The target is 30S ribosomal protein S24e from Candidatus Altarchaeales, possibly a single domain of it: MDVEILNKKDNRLLERKELNLKVLFEANKATPKLNEMKNAITAKLNLNPPLTIIDNINQPFGVHYSEVYAKEYDNENAMNVETRPVLKKNLGDERTNAILGVKKKKKLKGKKKAAALAKAKK

The starting antibody Fv, numbered sequentially along each chain: VH: QVQLVQSGAEVKKPGASVKVSCKASGYTFTDYAINWMRQAPGQGLEWMGWIEIKIGLTKYADKFQGRVTFTLDTSISTAYMELSRLRSDDTAVYYCARMDVDENVIDYWGQGTLVTVSS VL: DVVMTQSPLSLPVTLGQPASISCRSSQSLQTSDGNNFLHWYLQKPGQSPQLLIYKGSNRASGVPDRFSGSGSGTDFTLKISRVEAEDVGVYYCMQTYSSLRTFGQGTKLEIK

Predicted starting complex, target first:
């Protein structure tokens, strides 16, 4: 699995590097899952995996590459601009809660996840 | 070419609010961020915060958190700064400035807006 | 918060002589790519600030070559090789490394 940098930008407002990538995989293999792509990208580009978010994977039909948007943050606090689903998909529930906090029932709009979390914490 | 034109000077009483406008021209407004600064008479520059225009994210300096709000009207390429619960030590010239996102530097400043807070 | 410390705060200079202004930060302003997010501004009397130097050493468009910036990490210097009357004003360093921007206190340059 090879990784090609299409564009790289340093965003000092959000304290992150923003990378547009082309991830090439073998023709006879299934498209890699997010965790597999993340492992390859961070290893090849010498990024810090705990501070790296894979976002916006685009797989054109009939090709053996994906277009990937990746973000490497300077620190964990800077990642609080990400949505909960994106953080959860990349880092799992525990890290997501550490970054965004555990959502309380009255603060979540129309969702029931907060009630389950509140019960689990007791 | 690049121009940031701010609203005129204002005189306010303590406890009031002020809203300063910053109209941008000569560039694609949504491709940049706007930073807000102020300068009290005889004092240095003080950063108040920024607004990133595409997604509307804001960051405020801790000193102003809870009293300042940045808003946008992208249809007229205009940014706004509103400061509430004014005190006499809020008397200052207020600046908007454009942030070049590629170089990560503030490159163009508005002309400034004097806000005077007196009883 | 990143604290920016300028010295001197007042700088009287004779016309035609060099001037040097120091800016120190409480933490490194350098990213892993080697870029330093430290910038210099001049505020002439009665005017808005104007960009002189960006990212440590790059002159902004239209800035005379008698202005130069140097330094990296935590220590930065602005130099004026020969001071002219139009250089009078207050010089500020500013960091954009952090999303919470900060300025130095300012250095007032005056002609003796």
């Amino acid at each position: 699995m090879d990784v090609e940098i299409l564009n790289k930008k340093d965003n000092r407002l959000l304290e992150r590097k923003e990378l547009n990538l082309k991830v090439l995989f073998e023709a006879n293999k299934a498209t890699p899952k997010l965790n597999e792509m993340k492992n390859a990208i961070t290893a090849k580009l010498n990024l810090n995996p705990p501070l790296t978010i894979i976002d916006n994977i685009n797989q054109p039909f009939g090709v053996h590459y994906s277009e990937v948007y990746a973000k490497e943050y300077d620190n964990e606090n800077a990642m609080n601009v990400e949505t909960r689903p994106v953080l959860k998909k990349n880092l799992g529930d525990e890290r997501t809660n550490a970054i965004l906090g555990v959502k309380k029932k009255k603060k979540l709009k129309g969702k029931k996840k907060a009630a389950a979390l509140a019960k689990a914490k007791k | 070419q690049v121009q940031l034109v701010q609203s005129g000077a204002e005189v306010k009483k303590p406890g009031a609010s002020v809203k300063v406008s910053c109209k941008a021209s000569g560039y694609t407004f949504t491709d940049y961020a706007i930073n807000w600064m102020r300068q009290a008479p005889g004092q240095g520059l003080e950063w108040m915060g920024w607004i990133e225009i595409k997604i509307g994210l804001t960051k405020y300096a801790d000193k102003f958190q809870g009293r300042v709000t940045f808003t946008l009207d992208t249809s007229i390429s205009t940014a706004y700064m509103e400061l509430s619960r004014l005190r006499s030590d809020d008397t200052a010239v207020y600046y908007c400035a454009r942030m070049d996102v590629d170089e990560n530097v503030i490159d163009y400043w508005g002309q400034g807006t004097l806000v005077t807070v007196s009883s | 918060d990143v604290v920016m410390t300028q010295s001197p705060l007042s700088l009287p200079v004779t016309l035609g002589q060099p001037a040097s202004i120091s800016c120190r930060s409480s933490q490194s302003l350098q990213t892993s790519d080697g870029n330093n997010f430290l910038h210099w501004y001049l505020q002439k009397p009665g005017q808005s600030p104007q960009l002189l130097i960006y990212k440590g050493s790059n002159r902004a468009s239209g800035v005379p070559d008698r202005f130069s910036g140097s330094g990296s990490g935590t220590d930065f210097t602005l130099k004026i090789s020969r001071v002219e009357a139009e250089d009078v004003g207050v010089y500020y360093c500013m960091q954009t490394y952090s999303s919470l921007r900060t300025f130095g206190q300012g250095t007032k340059l005056e002609i003796k």

Every structure and outcome here comes from a model's prediction, and none from an experiment.

## Round 1: VL position 37

We begin with VL Phe37 to Trp, and predicted affinity is far lower. The phenylalanine, in CDR-L1, rests against target Arg12. With tryptophan, the model cannot place the antibody reliably. Perhaps the larger ring doesn't fit beside the arginine. The starting design remains our incumbent, the best so far.

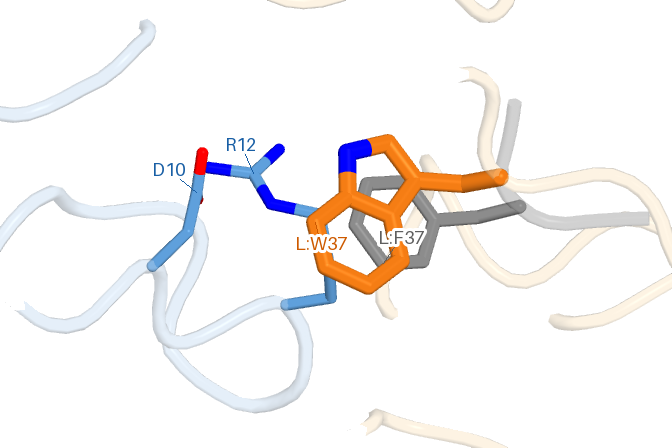
VL Phe37 to Trp, with the old side chain in gray, the new one in orange, and target Asp10 and Arg12 in blue. These views use one predicted model apiece and draw its polar contacts as dashes; only those that persist from model to model count as bonds in the text.

## Round 2: VH position 102

Next is VH Asp102 to Leu, which is predicted to be deleterious. This CDR-H3 aspartate only grazes target Lys9, whereas leucine packs against it. So why the loss? A negative charge near a lysine may be worth more than the extra packing. We keep the aspartate.

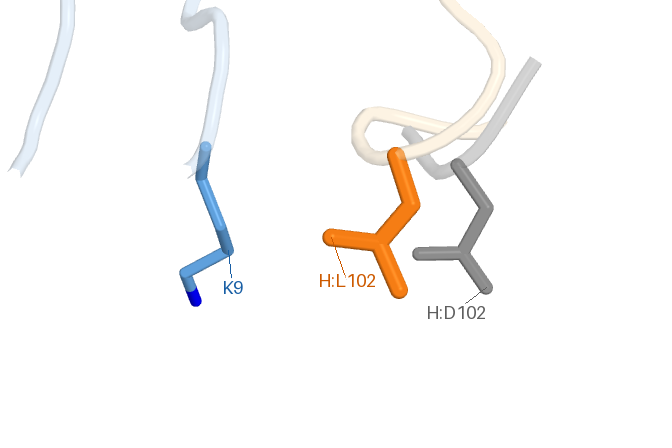
VH Asp102 to Leu beside target Lys9, with the old binder overlaid on the new pose.

## Round 3: VL position 37

VL Phe37 to Tyr gives a better predicted binder. The ring still lies against target Arg12, but the residue now also packs against target Asp10 and hydrogen-bonds to it. Tyrosine adds just a hydroxyl, a good donor for a carboxylate, so it probably gains a polar partner without tryptophan's bulk. This becomes the incumbent.

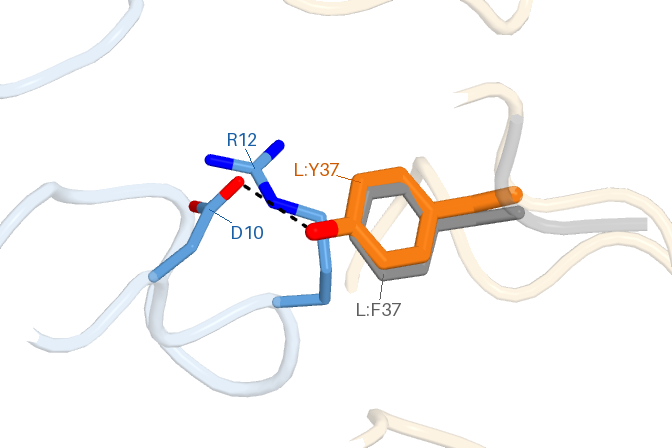
VL Phe37 to Tyr, with target Asp10 and Arg12.

## Round 4: VH position 52

In CDR-H2, VH Glu52 to Leu is predicted to be strongly deleterious. The glutamate sits against target Leu13, so you might expect a hydrophobic replacement to suit it. Yet no dependable binding pose emerges, and the contacts don't explain why. Glutamate stays.

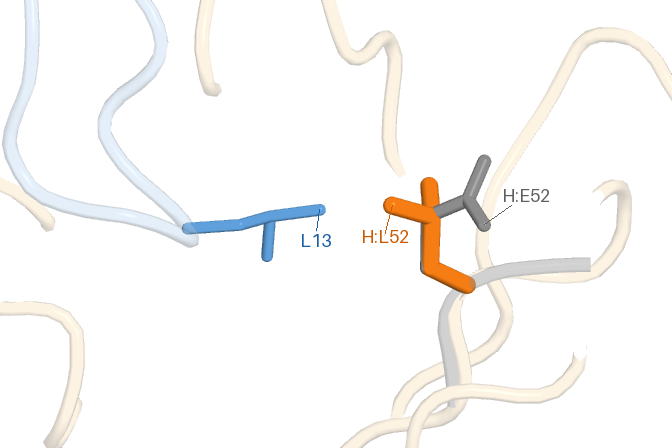
VH Glu52 to Leu near target Leu13, overlaid on the earlier pose.

## Round 5: VH 101 and VL 31

Now we have VH Val101 to Lys together with VL Thr31 to Gln, and predicted affinity is much lower. In the incumbent, the valine contacts target Lys9 and the threonine contacts target Arg12. The variant's placement is too uncertain to read. Putting a lysine beside a lysine could cause repulsion, but we cannot separate the edits, and neither is kept.

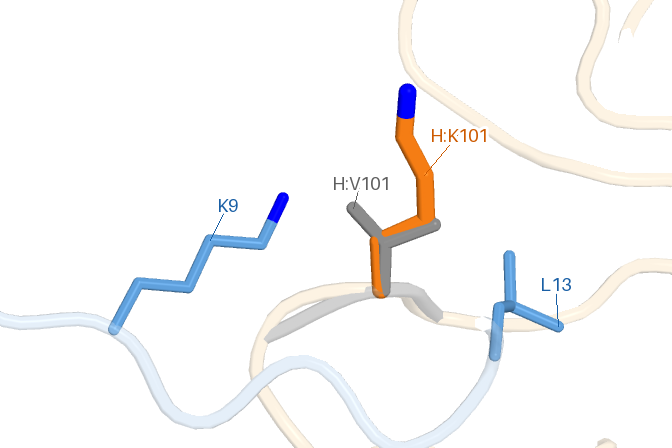
VH Val101 to Lys near target Lys9 and Leu13, overlaid on the earlier pose.

## Round 6: VL 99 and 101

Pairing VL Ser99 to Asn with VL Arg101 to Trp, both in CDR-L3, makes a far poorer predicted binder. The serine packs against target Leu13 and Glu15, and hydrogen-bonds to Glu15 through backbone and side chain. The arginine hydrogen-bonds to the backbone of target Arg12. After the edits, the model finds no convincing complex. Either could be disrupting this polar network, and we discard both.

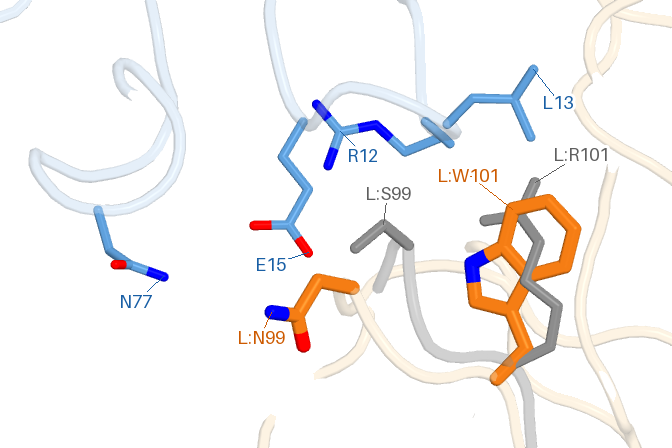
VL Ser99 to Asn and VL Arg101 to Trp on the earlier pose, with target Arg12, Leu13 and Glu15.

## Round 7: VH 101 and VL 98

With VH Val101 to Thr and VL Ser98 to Thr, predicted affinity is higher. At VH 101, packing against target Lys9 gives way to glancing contact with target Lys9, Asp10 and Leu13. VL 98 loses its hydrogen bond to target Glu15 and merely brushes that residue and target Arg12. VL Thr31 also stops packing against the arginine. These thinner contacts don't account for the gain, and neither edit can claim it alone. Both enter the incumbent.

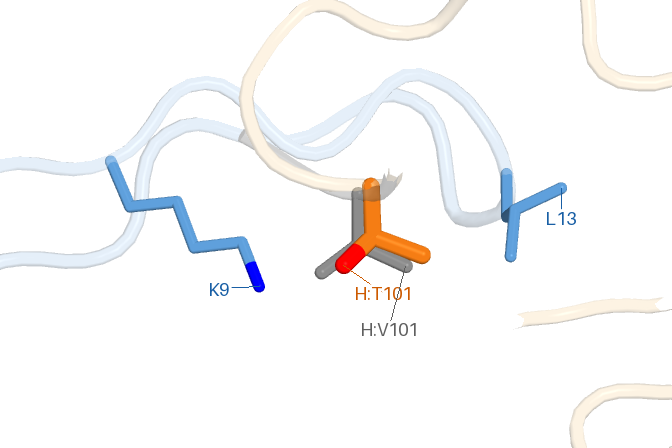
VH Val101 to Thr, with target Lys9 and Leu13.

## Round 8: VH 101 and VL 37

VH Thr101 to Val and VL Tyr37 to Phe restore the starting residues, and together they are predicted to be highly deleterious. Valine, like threonine, only skims the target. Phenylalanine packs against target Asp10 and Arg12 but loses the hydrogen bond to Asp10. A new salt bridge from VH Asp102 to target Lys9 doesn't compensate. Round 3 suggests that the missing tyrosine hydroxyl matters, though the valine may contribute. The incumbent holds.

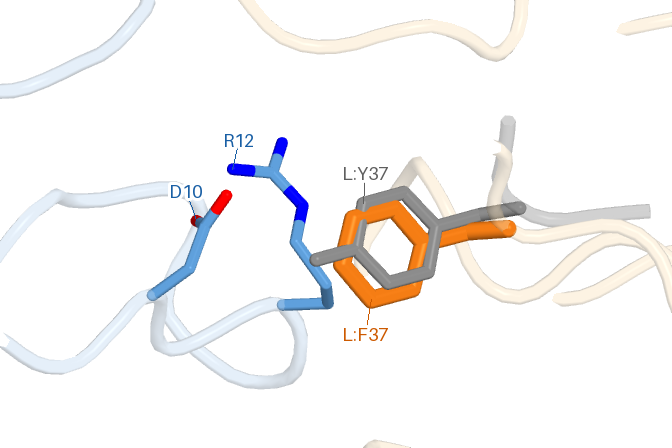
VL Tyr37 to Phe, with target Asp10 and Arg12.

## Round 9: VL position 33

Predicted affinity is lower for VL Asp33 to Glu. The CDR-L1 aspartate lies close to target Asp10, a like charge, while the longer glutamate forms a salt bridge with target Lys8. That looks like a good trade, so the contacts leave this result unexplained. We stay with aspartate.

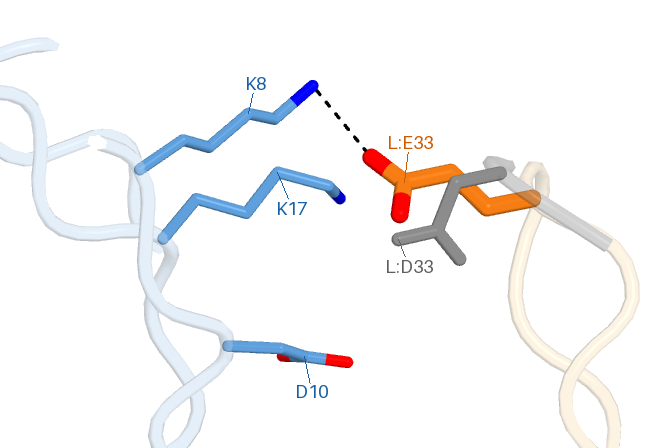
VL Asp33 to Glu among target Lys8, Asp10 and Lys17.

## Round 10: VL 96 and 99

Back in CDR-L3, VL Thr96 to Trp plus VL Ser99 to Lys yields a much poorer predicted binder. The threonine lightly touches target Arg12, and the serine hydrogen-bonds to target Glu15. Lysine might seem a natural partner for that glutamate, but the model no longer settles on a pose. One or both larger side chains may crowd the loop. Neither goes forward.

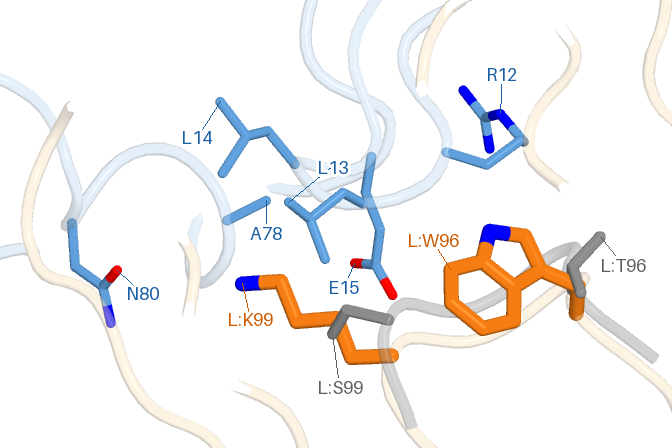
VL Thr96 to Trp and VL Ser99 to Lys, with target Arg12, Leu13, Leu14 and Glu15.

## Round 11: VL position 99

VL Ser99 to Gly is predicted to be neutral. Glycine gives up serine's packing and side-chain hydrogen bond with target Glu15, but preserves the backbone hydrogen bond. That suggests the main chain does the useful work here. The incumbent retains serine.

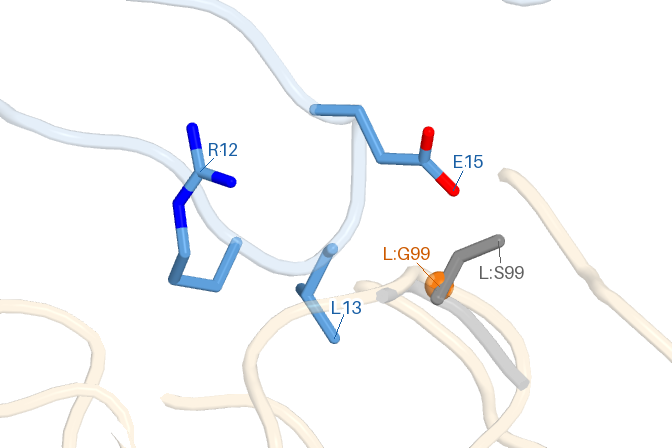
VL Ser99 to Gly, with target Arg12, Leu13 and Glu15.

## Round 12: VH position 52

VH Glu52 to Asp leaves predicted affinity about the same. The shorter acid still rests against target Leu13, while VH Ile55 gains packing with target Leu14, and VH Leu57 with target Val81. Compare leucine in round 4: charge or polarity appears to matter more here than length. The incumbent is unchanged.

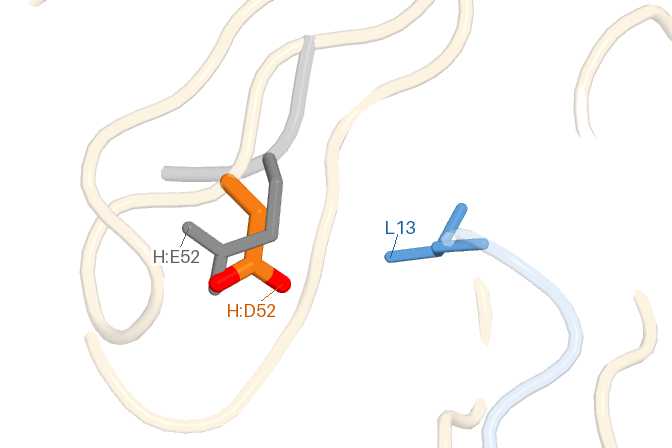
VH Glu52 to Asp beside target Leu13.

## Round 13: VH position 57

Also in CDR-H2, VH Leu57 to Ala produces a poorer predicted binder. Leucine makes only slight contact with target Leu14, as alanine does with target Leu14 and Val81. Elsewhere, VH Trp50 and Ile55 gain packing against target Leu14 and VH Asp102 forms a salt bridge with target Lys9, but VH Met99 loses its packing against target Leu13. That loss may outweigh the gains. We keep leucine.

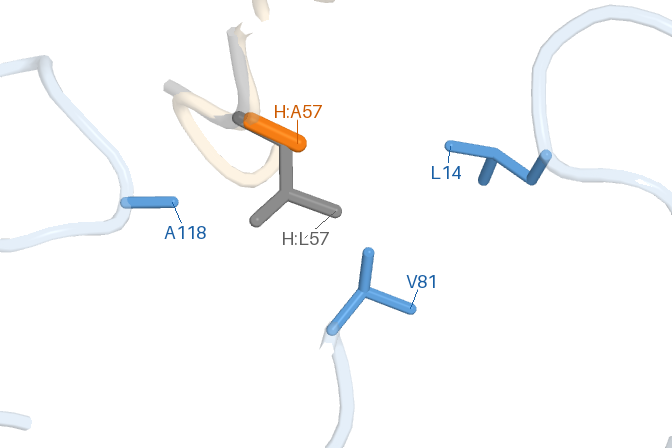
VH Leu57 to Ala near target Leu14 and Val81, with the old binder overlaid on the new pose.

## Round 14: VH position 99

VH Met99 to Tyr, in CDR-H3, is predicted to be beneficial. Both side chains lie against target Leu13, but a rigid ring may offer a firmer surface than flexible methionine. Other changes may help too: VH Asp102 gains a salt bridge with target Lys9, and VL Thr31 again meets target Arg12. This is the new incumbent.

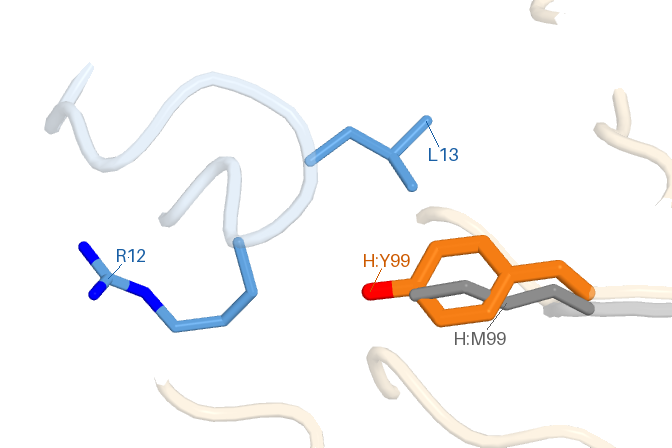
VH Met99 to Tyr, with target Arg12 and Leu13.

## What the predictions favor

The best design overall comes from round 14: VH: QVQLVQSGAEVKKPGASVKVSCKASGYTFTDYAINWMRQAPGQGLEWMGWIEIKIGLTKYADKFQGRVTFTLDTSISTAYMELSRLRSDDTAVYYCARYDTDENVIDYWGQGTLVTVSS VL: DVVMTQSPLSLPVTLGQPASISCRSSQSLQTSDGNNYLHWYLQKPGQSPQLLIYKGSNRASGVPDRFSGSGSGTDFTLKISRVEAEDVGVYYCMQTYTSLRTFGQGTKLEIK

It carries VH Met99 to Tyr, VH Val101 to Thr, VL Phe37 to Tyr and VL Ser98 to Thr. It is a far better predicted binder than the start, with a confidently modelled interface.

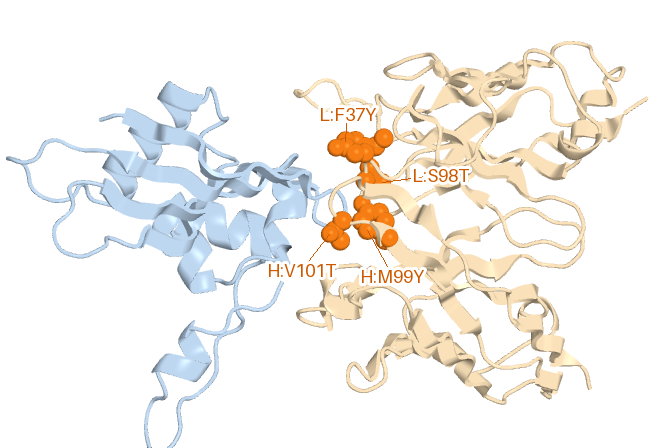
The whole final complex, with the target pale blue, the binder pale orange, and side chains that differ from the start as orange spheres.

So what does this target want? The predictions favor surrounding its Arg12 and Leu13 loop with aromatic rings and hydrogen bonds. Tyrosine at VL 37 packs against target Arg12 while bonding to target Asp10. VH Tyr99 and Trp50 cover target Leu13, alongside an acid of either length at VH 52, and leucine at VH 57 meets target Leu14.

Around that core, they favor polar partners. VH Thr101 now hydrogen-bonds to target Lys9, and VH Asp102 complements the lysine's charge. VH Asn104, VL Tyr97 and VL Arg101 hold target Arg12 through hydrogen bonds involving backbone atoms. At VL 99, a small residue, serine or glycine, preserves the backbone bond to target Glu15.

They disfavor tryptophan at VL 37, leucine in place of the acids at VH 52 and 102, alanine at VH 57, and glutamate at VL 33. Be wary, too, of bulkier residues in CDR-L3 and of lysine at VH 101, though that evidence comes only from paired edits.